Target, the cytotoxic translational repressor of a bacterial toxin-antitoxin stability system: MFQVNFSEQAMQELNKLDTRSQMLLVEVVSSLTQEQLDNPNEELGRFNRSGKTYYRVRAGEFRIYFEPQGEALYAHYILHRNTFTDFIFRTKLPATEDFLVEQHDSFWKYLDSLRAKEDQAE

Starting design, a minibinder of 93 residues: SNYSKFKNKEERFREAAGLLPILITAAKLAKRAGLKDPEIRREYIEYLKEVLEDLKPYLSEDQVRRLSEAISASPEELIKVAYEVLREVVREQ

This is the structural model for those sequences.
């Protein structure tokens, strides 16, 4: 069982959850073994970003991103599945908040237009 | 009309309509930036496959297959297919 330290972001996400969920997320990371870290799979992934090795573990609807730090693990992020923060972290593709807002607005305007046309056809 | 069927159909639409823009926006970002680095391309594909897993309950097997193939093909193809699937989902409502 590893000692796990959490970043400010990770602590903020944990604090949003009820106590039972907090304990389950912490247990998922702290119960990892070195054997598991050496043998990644779908539940526990390993990847490289900017020359540094990171790990990602699935915990329900959350993903916990961490790295080994001496004899402990350091959890950088706890991210909900399907977030653009998760996408940007994994891919390093550039995106601005203005671009993301524009895409969201453009998509919903298109969807509304499409639904209006379908109502007229019926 | 069947109230239960209508409610389930609307819920399915909302869930699919909520996840499809994630595929589209991620693909548009990838199209703009390019996927020159093989490691970045791999992470892009894996992220989108995870989003597709969450879409599966709301789509037909054919829609899922077309999206899966498009994810592996190119950002441009994914944008095209995701809009096709969106239009199909709207028509099915």
């Amino acid at each position: 069982m590893f000692q796990v330290n959490f970043s400010e972001q990770a602590m903020q996400e944990l604090n949003k959850l009820d106590t039972r969920s907090q304990m389950l997320l912490v247990e998922v990371v702290s119960s990892l073994t070195q054997e598991q870290l050496d043998n990644p799979n779908e539940e526990l992934g390993r990847f490289n970003r900017s020359g540094k090795t990171y790990y990602r573990v699935r915990a329900g609807e959350f993903r916990i991103y961490f790295e080994p730090q001496g004899e402990a693990l350091y959890a950088h992020y706890i991210l909900h599945r399907n977030t653009f923060t998760d996408f940007i972290f994994r891919t390093k593709l550039p995106a601005t908040e203005d671009f993301l807002v524009e895409q969201h607005d453009s998509f919903w305007k298109y969807l509304d237009s499409l639904r209006a046309k379908e109502d007229q056809a019926e | 009309s069947n109230y239960s069927k209508f409610k389930n159909k609307e819920e399915r639409f909302r869930e699919a309509a909520g996840l499809l823009p994630i595929l589209i926006t991620a693909a548009k970002l990838a199209k703009r930036a390019g996927l020159k680095d093989p490691e970045i391309r791999r992470e892009y594909i894996e992220y989108l496959k995870e989003v597709l897993e969450d879409l599966k309950p709301y789509l037909s097997e054919d829609q899922v297959r077309r999206l899966s193939e498009a994810i592996s093909a190119s950002p441009e193809e994914l944008i095209k297919v995701a809009y096709e699937v969106l239009r199909e989902v709207v028509r099915e409502q």

The site is a largely helical, hydrophobic surface formed by target F84, F87, F99, F107, Y110, L111 and L114. Target R56, R58, R81 and R90 make one flank basic, and R115 lies at the far end. Binder helix 1 runs along the hydrophobic surface, helix 2 faces the basic flank, and helix 4 meets the target's C-terminal helix. The structures and outcomes described here all come from computational prediction, not measurement. Each round mutates the best design so far, called the reference, and is judged against it.

## Round 1: A26->V and E43->K

Combining A26->V in helix 1 with E43->K in helix 2 gives a large predicted loss, and the starting design remains the reference. There, binder A26 rests against target F87, and binder E43 forms a salt bridge with target R90. The variant cannot be placed reliably on the target, so its contacts are unknown. Lysine may be repelled by the arginine and valine may crowd the aromatic ring, but the effects are not separated.

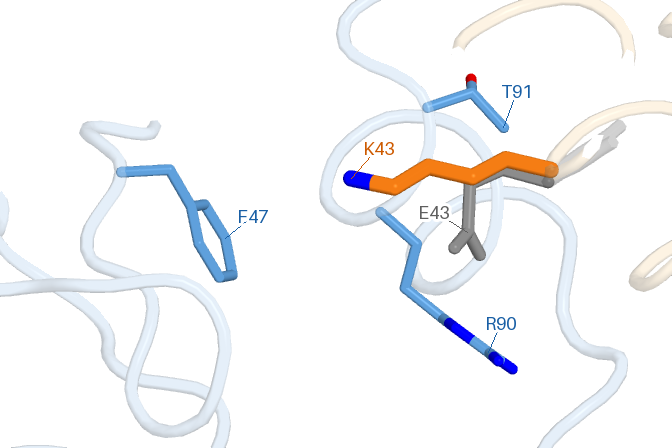
Binder mutation E43->K, with the old side chain in gray, the new one in orange, and target F47, R90 and T91 in blue. Dashes in these pictures mark polar contacts in a single prediction; the discussion ignores those that don't recur across predictions.

## Round 2: V51->H and R91->N

V51->H in helix 2 and R91->N in helix 4 bring a large predicted loss and are discarded. In the reference, binder V51 only grazes target N82, as binder R91 does target E118, and the variant has no dependable binding geometry. Such marginal contacts do not explain the size of the loss.

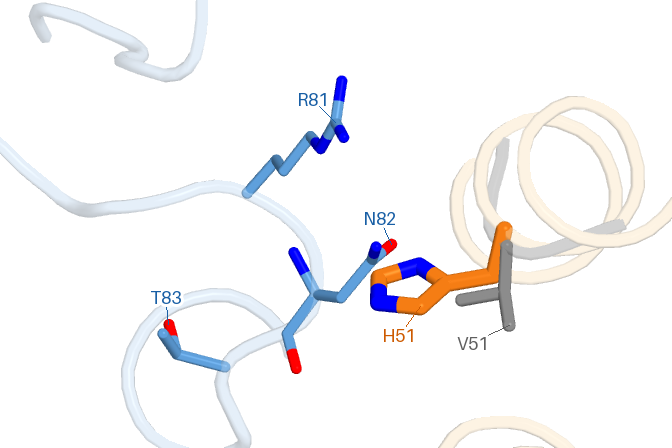
V51->H near target R81, N82 and T83, with the variant superimposed on the reference pose.

## Round 3: L20->F and Y47->F

L20->F in helix 1 and Y47->F in helix 2 yield a predicted gain, and both enter the reference. Binder L20 has no consistent partner, whereas F20 reaches target F107, and nearby binder A17 now meets target W108. At binder position 47, removing the hydroxyl ends a hydrogen bond to the target T83 backbone. The ring keeps target F87 and exchanges packing against D86 and R90 for N82 and T83. Added aromatic packing and one less polar group to bury could each contribute.

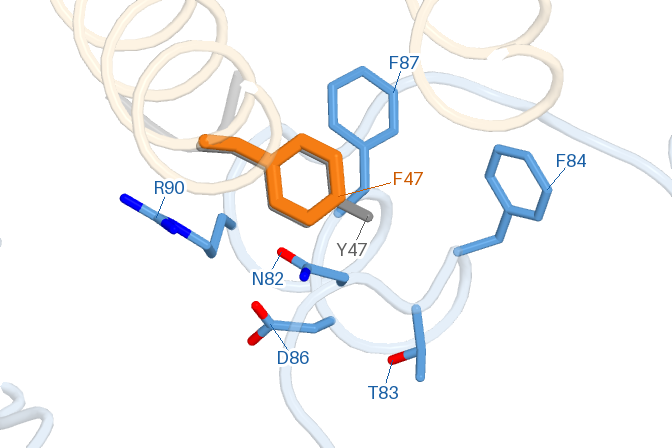
Y47->F among target N82, T83, F84, D86, F87 and R90.

## Round 4: E10->Q and L86->W

With E10->Q in helix 1 and L86->W in helix 4, the result is a large predicted loss, so the reference stands. Neutral glutamine gives up the salt bridge between binder E10 and target R115. Binder W86 keeps target F107 and Y110 and adds L111, but helix 1 loosens: binder F13, A17 and F20 part from target R115, W108 and F107, respectively. The bulky indole may wedge the target away from helix 1, or the missing salt bridge may release that end.

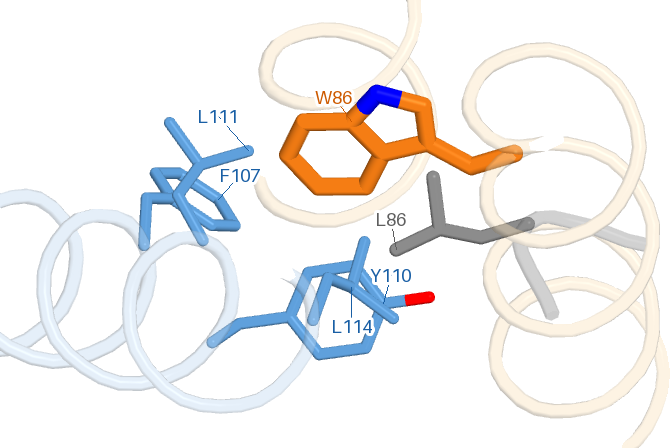
L86->W beside target F107, Y110, L111 and L114.

## Round 5: F47->Y and V90->I

The reversion F47->Y, paired with V90->I in helix 4, produces a predicted loss and is not kept. Binder Y47 hydrogen-bonds to the backbone of target N82 and T83 and regains packing with D86 and R90. Binder I90 retains target L114 but trades R115 and E118 for L111. The extra hydrogen bonds may not repay the cost of stripping water from the hydroxyl, although the shift at position 90 could equally be responsible.

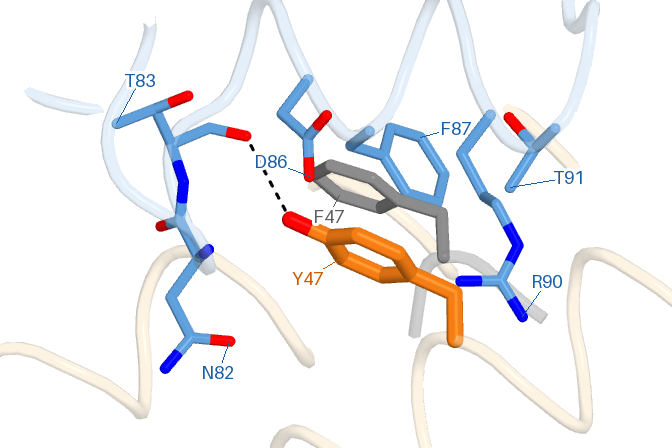
F47->Y with target N82, T83, D86, F87, R90 and T91.

## Round 6: F47->Q and D54->S

F47->Q and D54->S, both in helix 2, leave predicted binding about the same, and the reference is retained. Binder Q47 lies against target R90 instead of N82, T83 and F87. Binder S54 replaces the salt bridge to target R81 with a hydrogen bond and still bonds to N82. Elsewhere, binder L19, P21 and I22 pick up target N82, F84 and T83, respectively, which may offset contacts lost by binder I40 and E43.

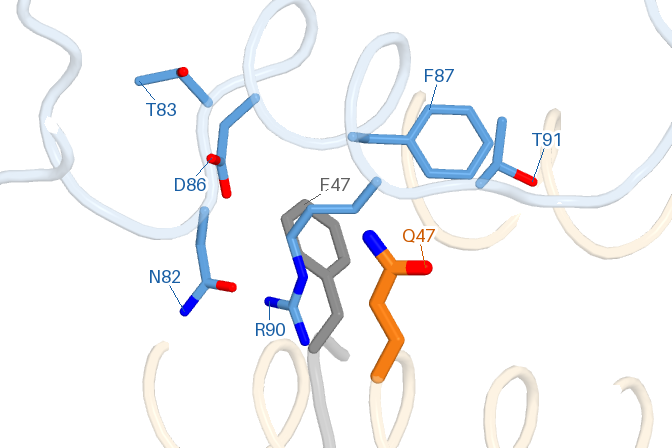
F47->Q alongside target N82, T83, D86, F87, R90 and T91.

## Round 7: A26->F, E50->D and L86->W

Together, A26->F, E50->D in helix 2 and L86->W cause a large predicted loss, and none is carried forward. No reliable complex emerges. In the reference, binder E50 pairs with target R58 and R90, which a shorter aspartate might struggle to reach. The other mutations put large rings where binder A26 already meets target F87 and binder L86 meets target F107 and Y110, so crowding is also plausible.

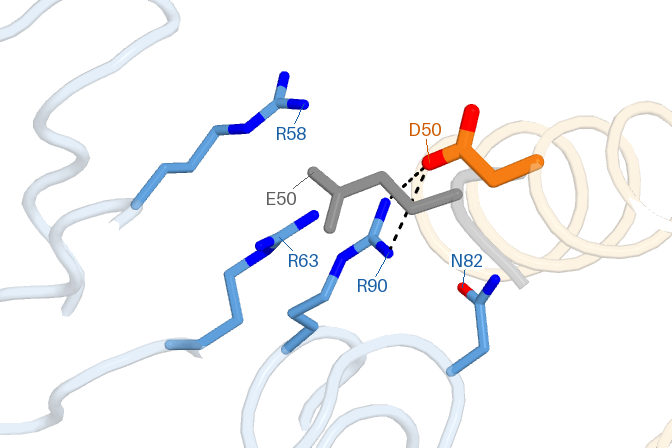
E50->D near target R58, R63, N82 and R90.

## Round 8: K28->E, Y83->D and L86->W

K28->E in helix 1, with Y83->D and L86->W in helix 4, leads to a large predicted loss, leaving the reference unchanged. The variant's position on the target is uncertain. In the reference, binder K28 hydrogen-bonds to target Q103 and binder Y83 leans on target Y110, a contact that a small, charged aspartate would probably replace poorly. Tryptophan at binder position 86 again accompanies a loss, though never as the sole mutation.

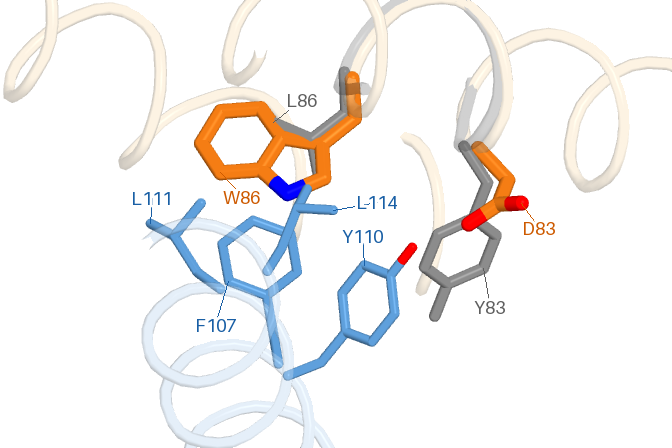
L86->W and Y83->D near target F107, Y110, L111 and L114, with the variant overlaid on the reference pose.

## Round 9: K7->L and L29->I

The helix 1 mutations K7->L and L29->I give a predicted gain, and this variant becomes the reference. Binder position 7 makes no lasting target contact with either side chain. Binder I29 keeps the leucine's partners, target F87, A95 and F99, and adds L93, while binder A33 settles against target P94. The branched isoleucine seems to fit this hydrophobic loop better, though an indirect effect of L7 cannot be excluded.

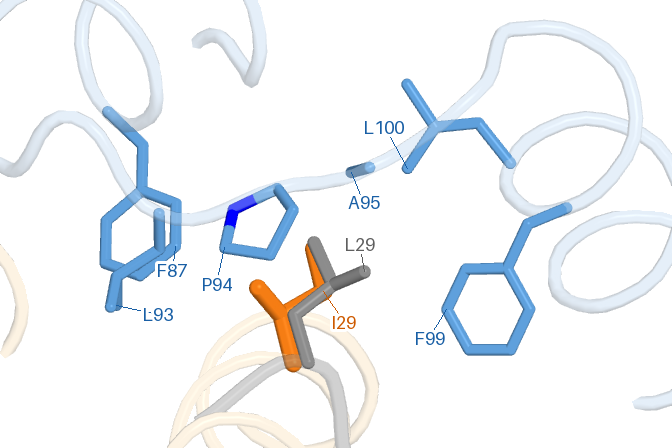
L29->I among target F87, L93, P94, A95, F99 and L100.

## Round 10: A26->V, I40->M and E43->V

A26->V and the helix 2 mutations I40->M and E43->V incur a large predicted loss and are dropped. Binder V26 touches target F84 as well as F87, while M40 keeps target L93 but loses T91. Binder V43 sits against target R90 and T91 but cannot form the glutamate's salt bridges to R56 and R90. Binder E50 also loses its bridge to target R90. Leaving these arginines less well compensated probably outweighs any new hydrophobic contact.

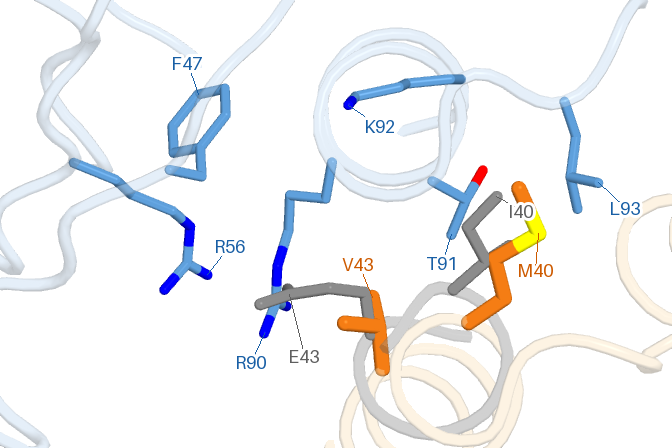
E43->V and I40->M with target F47, R56, R90, T91, K92 and L93.

## Round 11: I24->F and F47->L

After I24->F in helix 1 and F47->L, predicted binding is essentially unchanged, and neither is adopted. Binder F24 meets target F107 just as isoleucine does, and L47 keeps target F87 while releasing N82, T83 and R90. Along helix 1, binder L19 and P21 gain contacts as A26, I29 and A33 lose some. Taken with round 6, this suggests that binder position 47 need not be aromatic.

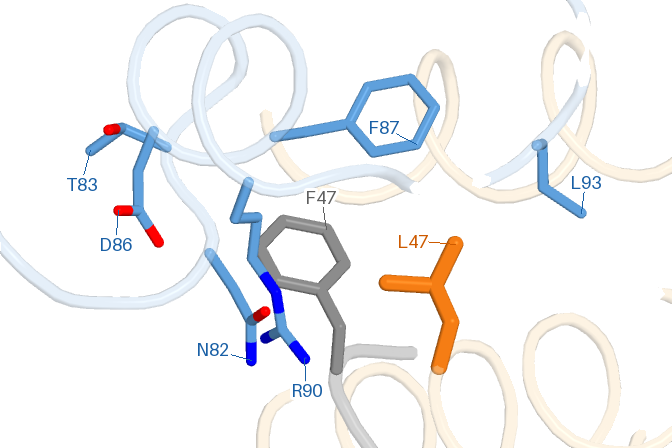
F47->L beside target N82, T83, D86, F87, R90 and L93.

## Round 12: A26->R and R87->D

Pairing A26->R with R87->D in helix 4 results in a large predicted loss, and the reference holds. The variant finds no trustworthy placement. Arginine would bring a long, charged chain into the alanine's space beside target F87. Aspartate is probably too short to reproduce binder R87's hydrogen bond to target Y110 and its packing against L114. Either mutation could account for the result.

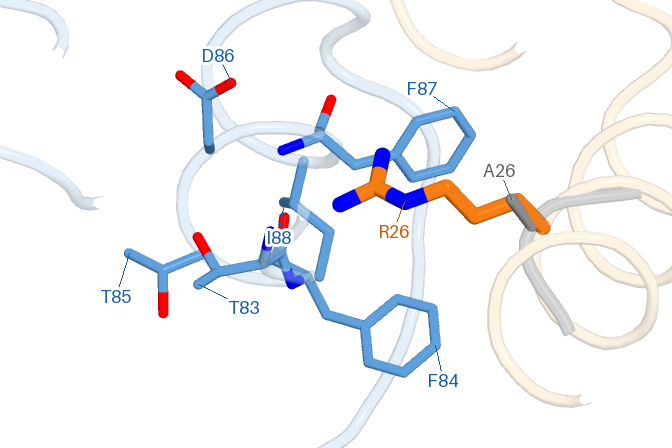
A26->R near target T83, F84, T85, D86, F87 and I88, with the variant superimposed on the reference pose.

## Round 13: L35->Y and E46->R

L35->Y, in the loop after helix 1, and E46->R in helix 2 register a predicted loss and are set aside. Binder Y35 lies against target L93, which the leucine only brushes. Binder E46, however, forms salt bridges with target R56 and R90, and R46 removes them while placing a positive charge near R56. The charge reversal is the likelier cause.

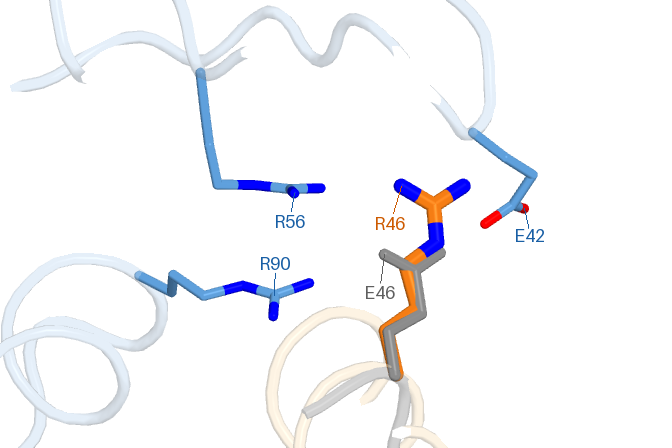
E46->R with target E42, R56 and R90.

## Round 14: L19->K, A33->M and I40->V

L19->K and A33->M in helix 1, together with I40->V, amount to a predicted loss, so the reference stays. Binder K19 lacks even the leucine's faint contact with target N82, and binder I22 loses that partner too. Binder M33 adds target L93 to P94, whereas the shorter V40 keeps L93 but no longer reaches T91. Thinner packing at target N82 and T91 may explain the decline.

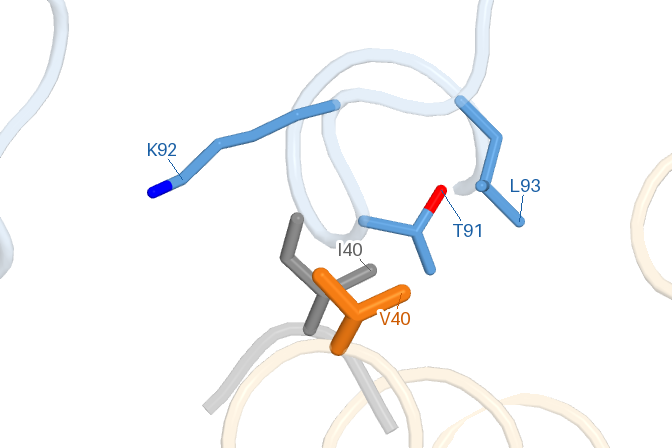
I40->V beside target T91, K92 and L93.

## Round 15: P21->H, A30->G and I40->T

P21->H and A30->G in helix 1, together with I40->T, deliver a predicted gain, and all pass into the reference. Binder H21 extends the proline's contact with target F107 to F84 and H104, and removing a proline may also regularize the helix. Binder G30, like the alanine, scarcely meets target L93.

Binder T40 preserves packing with target T91 and L93 and adds a hydrogen bond to the T91 backbone, which the similarly sized valine cannot offer. Nearby, binder D37 gains a salt bridge to target K92, and binder E39 engages target F47 and the N48 backbone, although binder L86 loses target Y110. Positions 21 and 40 are both plausible sources of the gain.

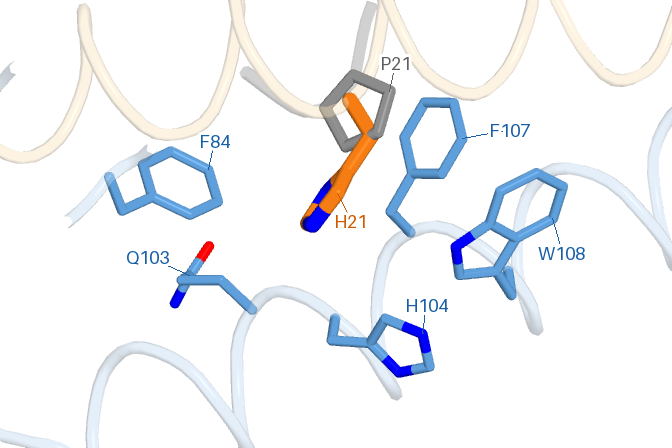
P21->H among target F84, Q103, H104, F107 and W108.

## Round 16: F13->A and D37->I

F13->A in helix 1 and D37->I in the following loop give a predicted loss, and neither is retained. Binder F13 covers target L111 and R115, whereas alanine only skims R115. Binder I37 forfeits the salt bridge to target K92 and finds no stable partner. The bridge from binder E10 to target R115 also disappears, and shifted helix 4 contacts, including a bridge from binder R91 to target E118, apparently fail to compensate.

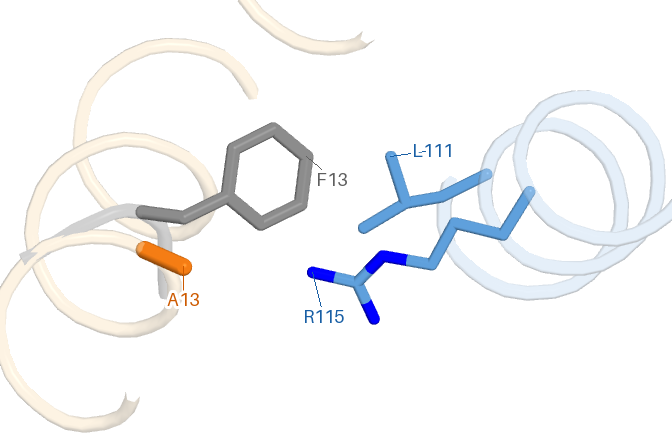
F13->A next to target L111 and R115.

## Final design and target preferences

The best design overall is the round 15 variant: SNYSKFLNKEERFREAAGLFHILITAAKIGKRAGLKDPETRREYIEFLKEVLEDLKPYLSEDQVRRLSEAISASPEELIKVAYEVLREVVREQ

It carries K7->L, L20->F, P21->H, L29->I, A30->G, I40->T and Y47->F, and shows a large predicted gain over the start, with a confidently modelled interface.

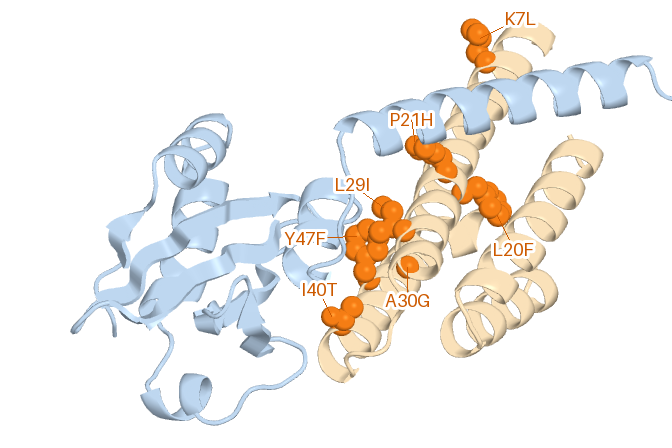
The final complex, with the target in pale blue, the binder in pale orange, and side chains that differ from the start as orange spheres.

Because mutations always come in groups, preferences at single positions are inferences. The predictions favor broad packing against the target's C-terminal helix: aromatic binder F13 and F20 and aliphatic I24, L86 and V90 cover target F107, L111 and L114, while binder Y83 and R87 hold target Y110. Around target F84, F87 and L93, they favor histidine at binder position 21, a small alanine at 26, isoleucine at 29 and a hydrogen-bonding threonine at 40. Binder position 47 suits phenylalanine but appears to tolerate leucine or glutamine. Acidic binder residues complement the basic rim, with E43, E46 and E50 facing the cluster of target R56, R58, R63 and R90, and binder E10 and D37 pairing with target R115 and K92.

The predictions disfavor variants that enlarge binder A26, place tryptophan at 86, trim F13, put aspartate at 83 or 87, or neutralize or reverse the charges at 10, 37, 43 and 46.